Nanobody edits against a DUF7660 domain-containing protein

The target is a DUF7660 domain-containing protein from Bacteroidota, possibly just one domain of it. The site spans several helices and neighboring loops, including the stretch near the N-terminus. All structures and outcomes here come from computer prediction, and none is confirmed by experiment.

Target sequence: MGNNTLPEEVTDRKSFVEFCNSLRTEFNADNDSWKNNTLSTFLEALESYANDIQGYYNNNHLGINADIPTWRTFAAILRGASIYE

Starting nanobody (VHH): QVQLVESGGGSVQAGGSLRLSCAASGSTKRTHVYGWFRQAPGKEREGVAALVRSTGKTYYANSVKGRFTVSLDNAKNTVYLQMNSLKPEDTALYYCAAVLLLLGSPDEPQNYDYWGQGTQVTVSA

Here is the predicted structure of the unmutated complex.
Amino acid sequence: MGNNTLPEEVTDRKSFVEFCNSLRTEFNADNDSWKNNTLSTFLEALESYANDIQGYYNNNHLGINADIPTWRTFAAILRGASIYE
Amino acid sequence: QVQLVESGGGSVQAGGSLRLSCAASGSTKRTHVYGWFRQAPGKEREGVAALVRSTGKTYYANSVKGRFTVSLDNAKNTVYLQMNSLKPEDTALYYCAAVLLLLGSPDEPQNYDYWGQGTQVTVSA
């Protein structure tokens, strides 16, 4: 279960919890790796990336509808929030 | 804003070893995944190995599993591909790639935004 470091691998609640643990571990080890490393900047980026993610799915030719709630999309939005400007 | 420069390619006899290096510069702390790809003449570019920068989690193509090892030296921002037990079928131009947010599979070249120029590996029988 330590293999859930990519959004595409996040398919259920258990793997989502593991994904969140990997984000927390990454942040605690080197929070400078996150562009958005305060709660305020992270939440702002979360909103922005959630709004924009369909475009990124389209540009990557993934065939994913971001309006359908899935664990994968929730994980992708959280990961994107760490760096999205 | 990630720049990648590969080195370490060359010629080797079957059964030999080579270590490729990929020096990364720019916004390297924001890189999500590094990938190694290869392209033989007349074939499509294919994924060889990938590494998640923050966790060290690795992925390998079945054809190289157990023979190749991808690693990262964070202090040098350098990704390595250790290639052991090389076969003539491993002959190809090898590329390092990076992406700031991998949404799809790590073995698909279209999922990566930044690419090096490649380094040639030639394995003779």
């Amino acid at each position: 279960m330590g293999n859930n470091t990519l959004p595409e691998e996040v398919t259920d609640r258990k793997s989502f919890v593991e994904f969140c643990n990997s984000l927390r571990t990454e942040f605690n080890a080197d929070n400078d790796s996150w562009k958005n490393n305060t709660l305020s900047t992270f939440l702002e980026a979360l909103e922005s990336y959630a709004n924009d993610i369909q475009g990124y799915y389209n540009n990557n030719h993934l065939g994913i509808n971001a309006d359908i709630p899935t664990w994968r999309t929730f994980a992708a939005i959280l990961r994107g929030a760490s760096i999205y400007e | 804003q990630v720049q990648l420069v590969e080195s370490g390619g060359g010629s080797v006899q079957a059964g030999g070893s080579l270590r490729l290096s990929c020096a990364a510069s720019g916004s390297t702390k924001r890189t999500h995944v590094y990938g190694w790809f290869r392209q033989a003449p007349g074939k499509e570019r294919e994924g060889v190995a990938a590494l998640v920068r923050s966790t060290g989690k690795t992925y390998y193509a079945n054809s190289v599993k157990g023979r190749f090892t991808v690693s990262l030296d964070n202090a040098k921002n350098t990704v390595y591909l250790q290639m052991n037990s090389l076969k003539p079928e491993d002959t190809a131009l090898y590329y390092c790639a990076a992406v700031l947010l991998l949404l799809g599979s790590p073995d698909e070249p279209q999922n990566y935004d930044y690419w090096g120029q490649g380094t040639q590996v030639t394995v003779s029988a």

Numbering runs sequentially along each chain and follows no antibody scheme. Edited positions always belong to the binder, which meets the target through its CDR1, CDR2 and CDR3 loops. The starting design is the first to serve as the best design so far, and edits are carried forward only where stated.

1. Carrying Y to H at position 59 and L to G at position 101, the binder forms a far weaker predicted interaction than the starting design. Y59 in CDR2 had rested on target L6 and E9, hydrogen bonding to E9, while L101 in CDR3 lay against target Y49, R79 and G80. The mutant has no reliable pose. Histidine is shorter and glycine has no side chain, so either could leave a gap.

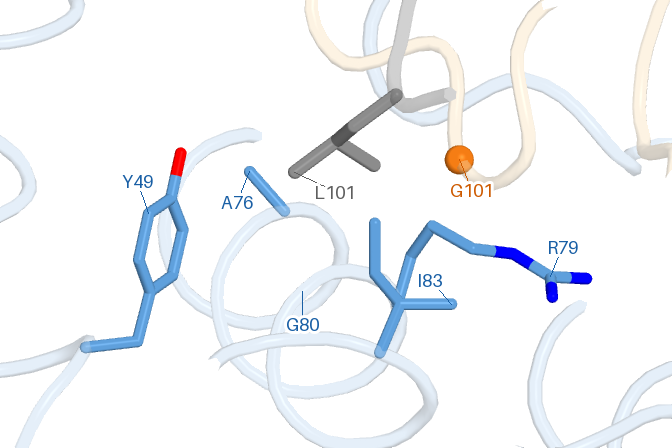
L to G at position 101 near target Y49, R79 and G80, with the old side chain gray, the new residue orange and target residues blue. Throughout, dashed lines are the polar contacts of just the one model drawn; the discussion ignores those that don't recur across predictions.

2. Carrying L to P at position 102, the binder is predicted to be about as strong as the best design so far. This CDR3 proline keeps leucine's nonpolar contact with target L6. Elsewhere contacts are traded: for example, binder L100 and L101 reach target I83, while binder S105 loses its hydrogen bond to target E8. The gains and losses may cancel.

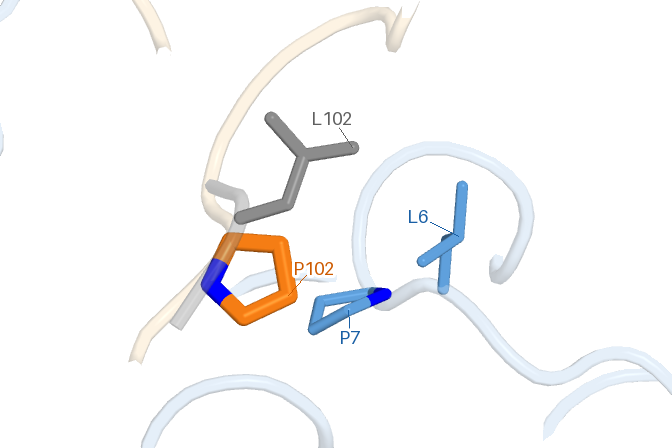
L to P at position 102, beside target L6 and P7.

3. The binder bearing V to P at position 33 and L to M at position 103 sticks far worse in the prediction. V33 in CDR1 only grazed target L6, whereas L103 in CDR3 sat against target Y56 and Y57, its backbone hydrogen bonded to target R72. No dependable pose remains. Proline might distort CDR1, or flexible methionine might fit the tyrosines less well.

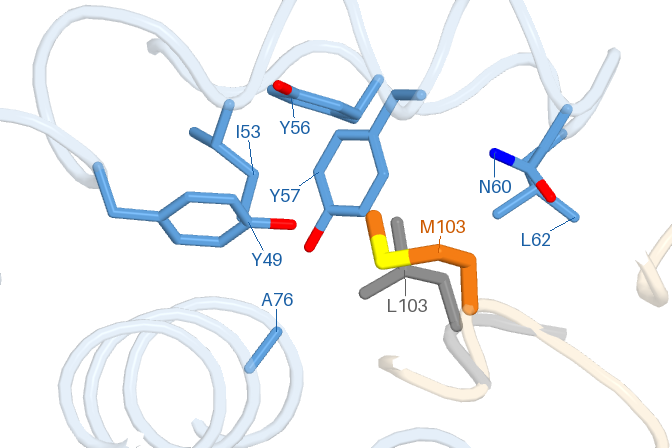
L to M at position 103, overlaid on the earlier pose near target Y56 and Y57.

4. Next is S to A at position 54, which leaves predicted binding about unchanged. This CDR2 serine both touched and hydrogen bonded to target E26. Alanine keeps the touch without the bond, suggesting that the hydroxyl adds little.

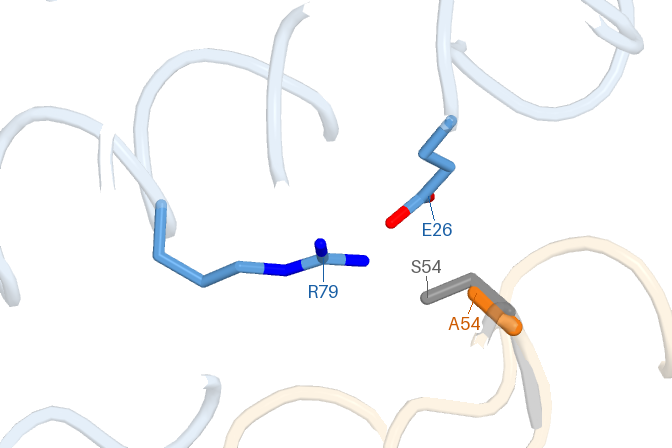
S to A at position 54, with target E26 and R79.

5. Binding is evaluated for R to H at position 30 with L to E at position 102, a pair that greatly hurts it in the model. R30 in CDR1 lay along target K35 and I83, and L102 against target L6. The mutant cannot be placed reliably. Glutamate's charge seems a poor match for leucine, though the histidine may contribute too.

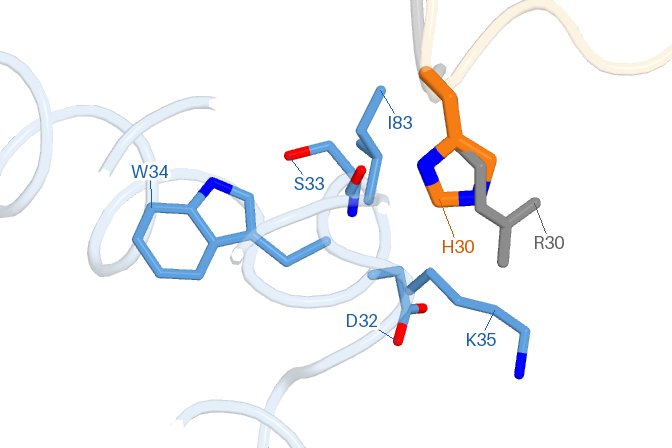
R to H at position 30, overlaid on the earlier pose near target K35 and I83.

6. A quick look at S to D at position 54 with S to T at position 105: predicted binding drops. D54 forms a salt bridge with target R79 but puts negative charge beside target E26, serine's former partner. In CDR3, T105 loses serine's hydrogen bond to target E8 and only brushes it. Binder R30 also sits close to the like-charged target K35. These costs plausibly outweigh the salt bridge.

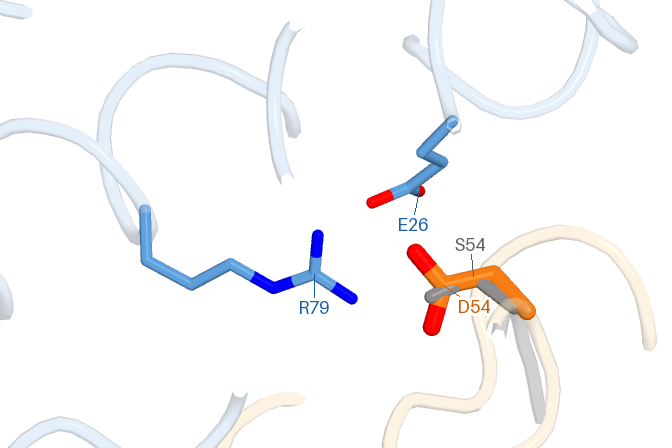
S to D at position 54, with target E26 and R79.

7. Carrying V to Q at position 33, the binder makes a far weaker modelled interaction, with no trustworthy pose. Valine's faint contact with target L6 does not explain so large a loss. Perhaps this small, branched residue supports the shape of the binder's own loops.

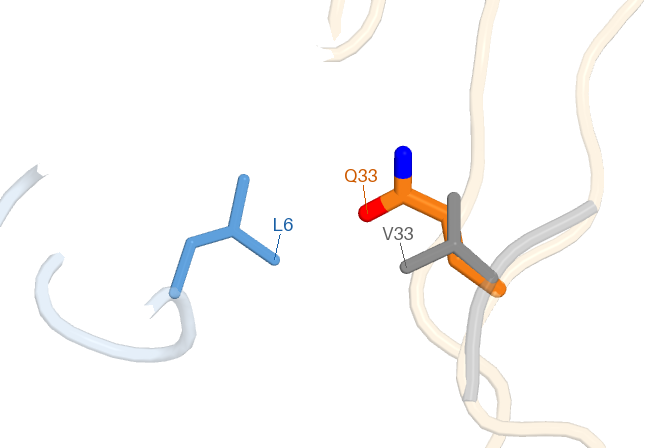
V to Q at position 33, overlaid on the earlier pose near target L6.

8. With T to L at position 55 and N to T at position 111, the binder is predicted to be stronger, and this mutant becomes the best design so far. In CDR2, threonine reached only target T5, while the longer leucine also covers target S22 and T25. In CDR3, T111 turns a marginal contact with target N60 into a hydrogen bond. Either change could supply the gain, and both go forward.

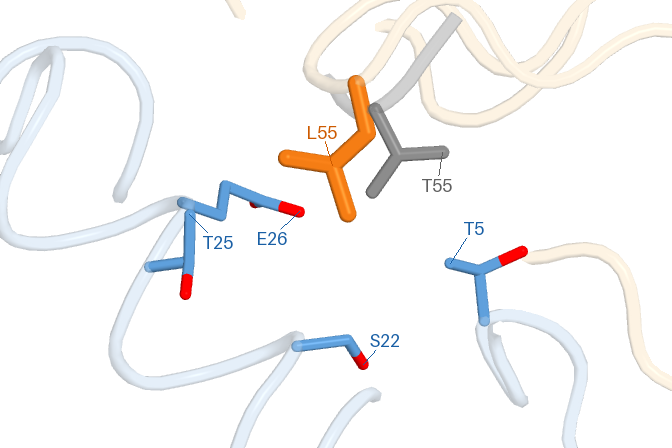
T to L at position 55, with target T5, S22 and T25.

9. The binder bearing S to W at position 54 is expected to stick far worse than the best design so far. Serine fitted against target E26 and hydrogen bonded to it, while the mutant finds no convincing pose. Since alanine was tolerated, tryptophan's bulk is a likelier cause than the missing hydroxyl.

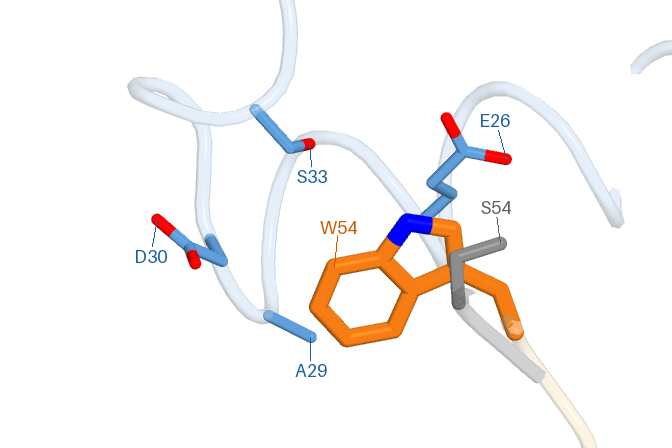
S to W at position 54, near target E26, D30 and S33.

10. Consider L to D at position 55 with L to Y at position 101: predicted binding falls steeply. L55 had covered target T5, S22 and T25, and L101 had met target Y49 and R79. The pose is now uncertain. Aspartate replaces nonpolar surface with charge, and tyrosine may crowd the target helix.

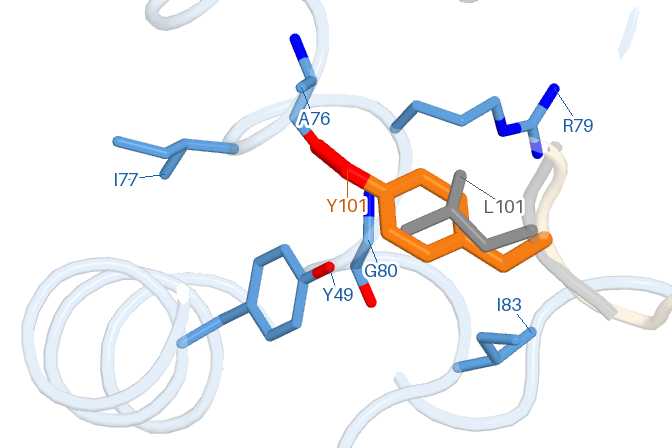
L to Y at position 101, near target Y49, R79 and G80.

11. Evaluating R to Y at position 30 shows a gain in predicted binding, so this mutant is now the best design so far. Arginine was leaning on target K35, whereas tyrosine spreads over target S33, K35 and I83. A neutral ring probably suits this patch by covering more of it without placing positive charge beside lysine. The gain comes despite binder K29 losing its salt bridge to target D30.

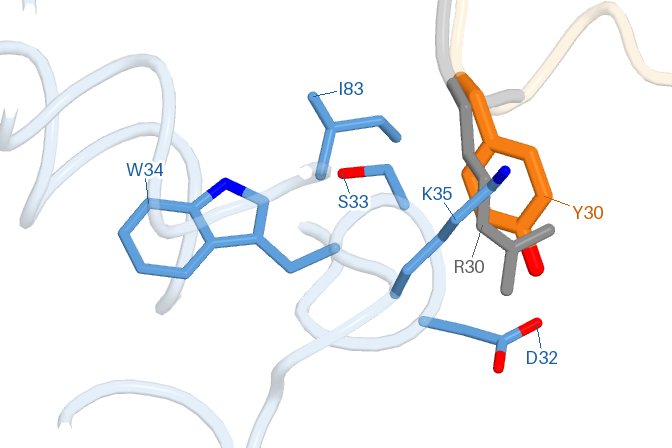
R to Y at position 30, with target S33, K35 and I83.

12. A quick look at K to R at position 29 with L to V at position 101: predicted binding improves, and both edits enter the best design so far. In CDR1, lysine only skimmed target D32 and S33, while arginine hydrogen bonds to the D32 backbone. V101 keeps leucine's contacts with target R79 and G80 and exchanges target Y49 for I83. The compact valine may sit well on this helix, but the edits' contributions cannot be separated.

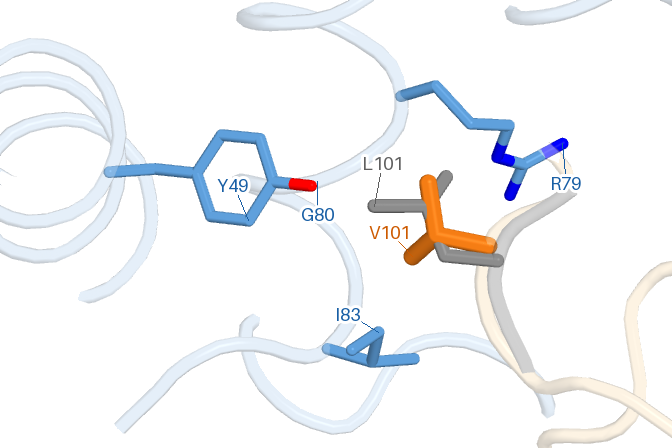
L to V at position 101, with target Y49, R79, G80 and I83.

13. Carrying H to Q at position 32 and L to H at position 100, the binder forms a weaker computed interaction. Like histidine, Q32 in CDR1 hydrogen bonds to the backbone of target T5 and rests on target R79. H100 in CDR3 still meets target I83, and binder V52 gains contact with target L6. These contacts do not explain the decline, though polar histidine may suit isoleucine less well than leucine does.

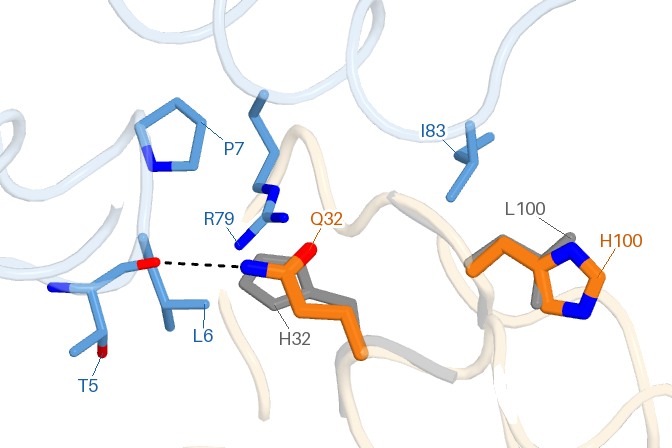
H to Q at position 32 and L to H at position 100, near target T5, R79 and I83.

14. With V to L at position 33 and Q to N at position 110, the binder is predicted to be weaker. L33 presses on target L6, which valine only grazed, while position 110 in CDR3 stays at the fringe of target N60 and H61. Around target T5, binder Y59 gains a hydrogen bond, but binder H32 loses its bond and V52 its contact. The larger leucine may be displacing this target loop.

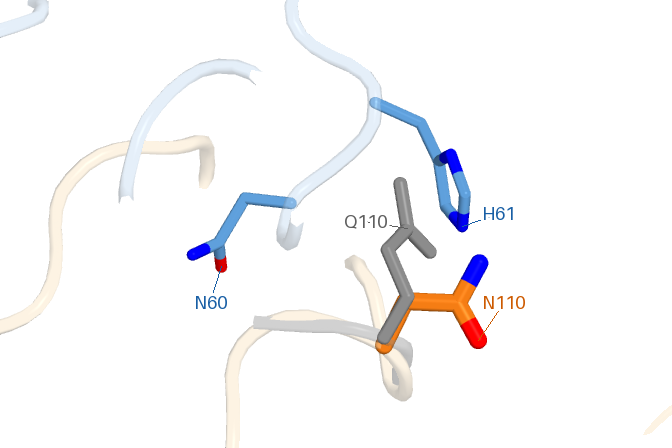
Q to N at position 110, with target N60 and H61.

15. The binder bearing H to Q at position 32 and L to P at position 102 sticks far worse in the model, with no credible pose. H32 had engaged target T5 and R79, and L102 target L6. Each edit kept its contacts in an earlier mutant, so the loss may arise from the pairing or from edits adopted since proline was first tried.

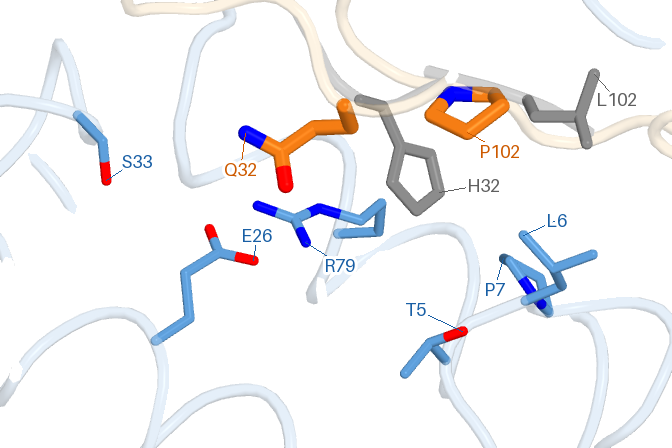
H to Q at position 32 and L to P at position 102, overlaid on the earlier pose near target T5, L6 and R79.

16. Next come R to L at position 53 and V to L at position 101, which sharply reduce predicted binding. R53 in CDR2 hardly reached target S33, while V101 lay on target R79, G80 and I83. The mutant has no settled pose. Earlier designs accommodated L101, so suspicion leans toward losing R53, although its sparse contacts give no reason.

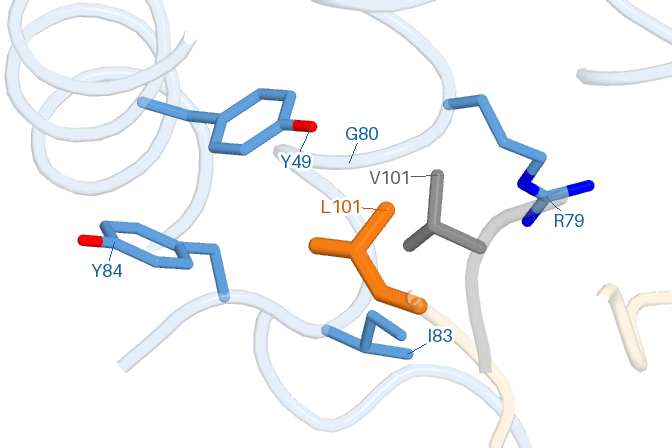
V to L at position 101, with target R79, G80 and I83.

17. Binding is evaluated for L to I at position 102 with G to S at position 104, and is predicted to suffer greatly. L102 rested on target L6, and G104 in CDR3 lightly touched target E8, L62 and R72. No reliable pose emerges. Isoleucine's branching could alter the fit, or the loop may need glycine's backbone freedom.

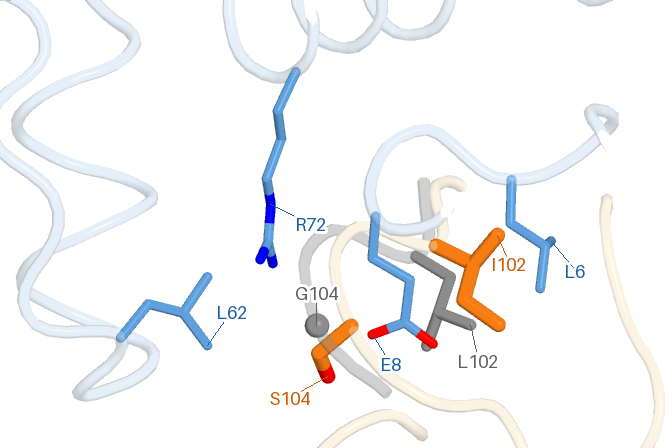
L to I at position 102 and G to S at position 104, near target L6, E8, L62 and R72.

18. A quick look at R to K at position 29 with H to W at position 32: modelled binding is far poorer and the pose doubtful. R29 had hydrogen bonded to the backbone of target D32, and H32 to that of target T5 while resting on target R79. Lysine was tolerated earlier, so an oversized tryptophan seems the likelier cause.

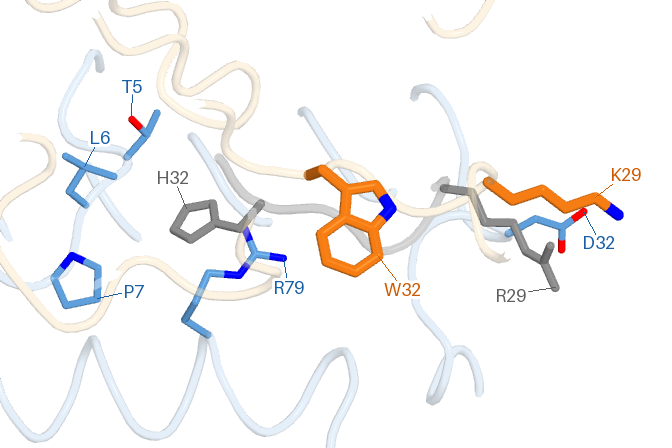
R to K at position 29 and H to W at position 32, overlaid on the earlier pose near target T5, D32 and R79.

19. Carrying V to I at position 52 and L to F at position 103, the binder forms a far weaker predicted interaction. V52 in CDR2 touched target T5, and L103 sat on target Y56 and Y57 with a backbone hydrogen bond to target R72. The mutant cannot be positioned with confidence. Both replacements are nonpolar but larger, so either may overfill its space.

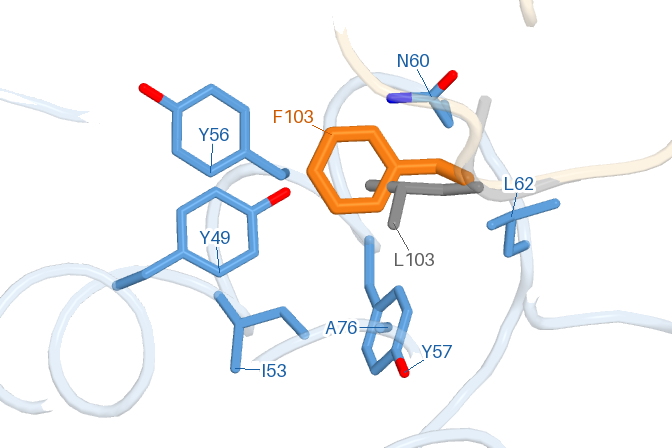
L to F at position 103, overlaid on the earlier pose near target Y56 and Y57.

The best design overall is mutant 12, whose interface is confidently modelled and whose predicted binding is far better than the start's. It carries K to R at position 29, R to Y at position 30, T to L at position 55, L to V at position 101 and N to T at position 111.

Final sequence: QVQLVESGGGSVQAGGSLRLSCAASGSTRYTHVYGWFRQAPGKEREGVAALVRSLGKTYYANSVKGRFTVSLDNAKNTVYLQMNSLKPEDTALYYCAAVLVLLGSPDEPQTYDYWGQGTQVTVSA

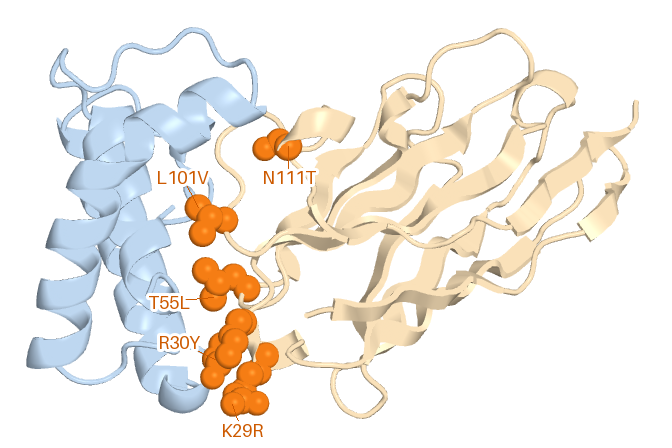
The whole final complex, with the target pale blue, the binder pale orange and side chains that differ from the start as orange spheres.

Against this target, the predictions favor a closely fitted, nonpolar CDR3: binder L100 and V101 on the helix bearing target R79 to I83, L102 and P106 on target L6, and L103 on target Y56 and Y57. They also favor a neutral aromatic at position 30 over target S33, K35 and I83, the only gain traced to a single edit, and leucine at position 55 over target T5 and S22.

Around these, the favored design places polar partners: binder R29 and H32 for the backbone of target D32 and T5, K57 and Y59 for target E9, S105 for target E8, and T111 for target N60. Position 54, beside target E26, is best kept small and neutral, and position 33 as valine.

The predictions disfavor tryptophan at position 54 and glutamine at position 33. With less certainty, because the edits came in pairs, they argue against acidic residues at positions 54, 55 and 102, large rings at 32, 101 and 103, and replacing R53 or G104.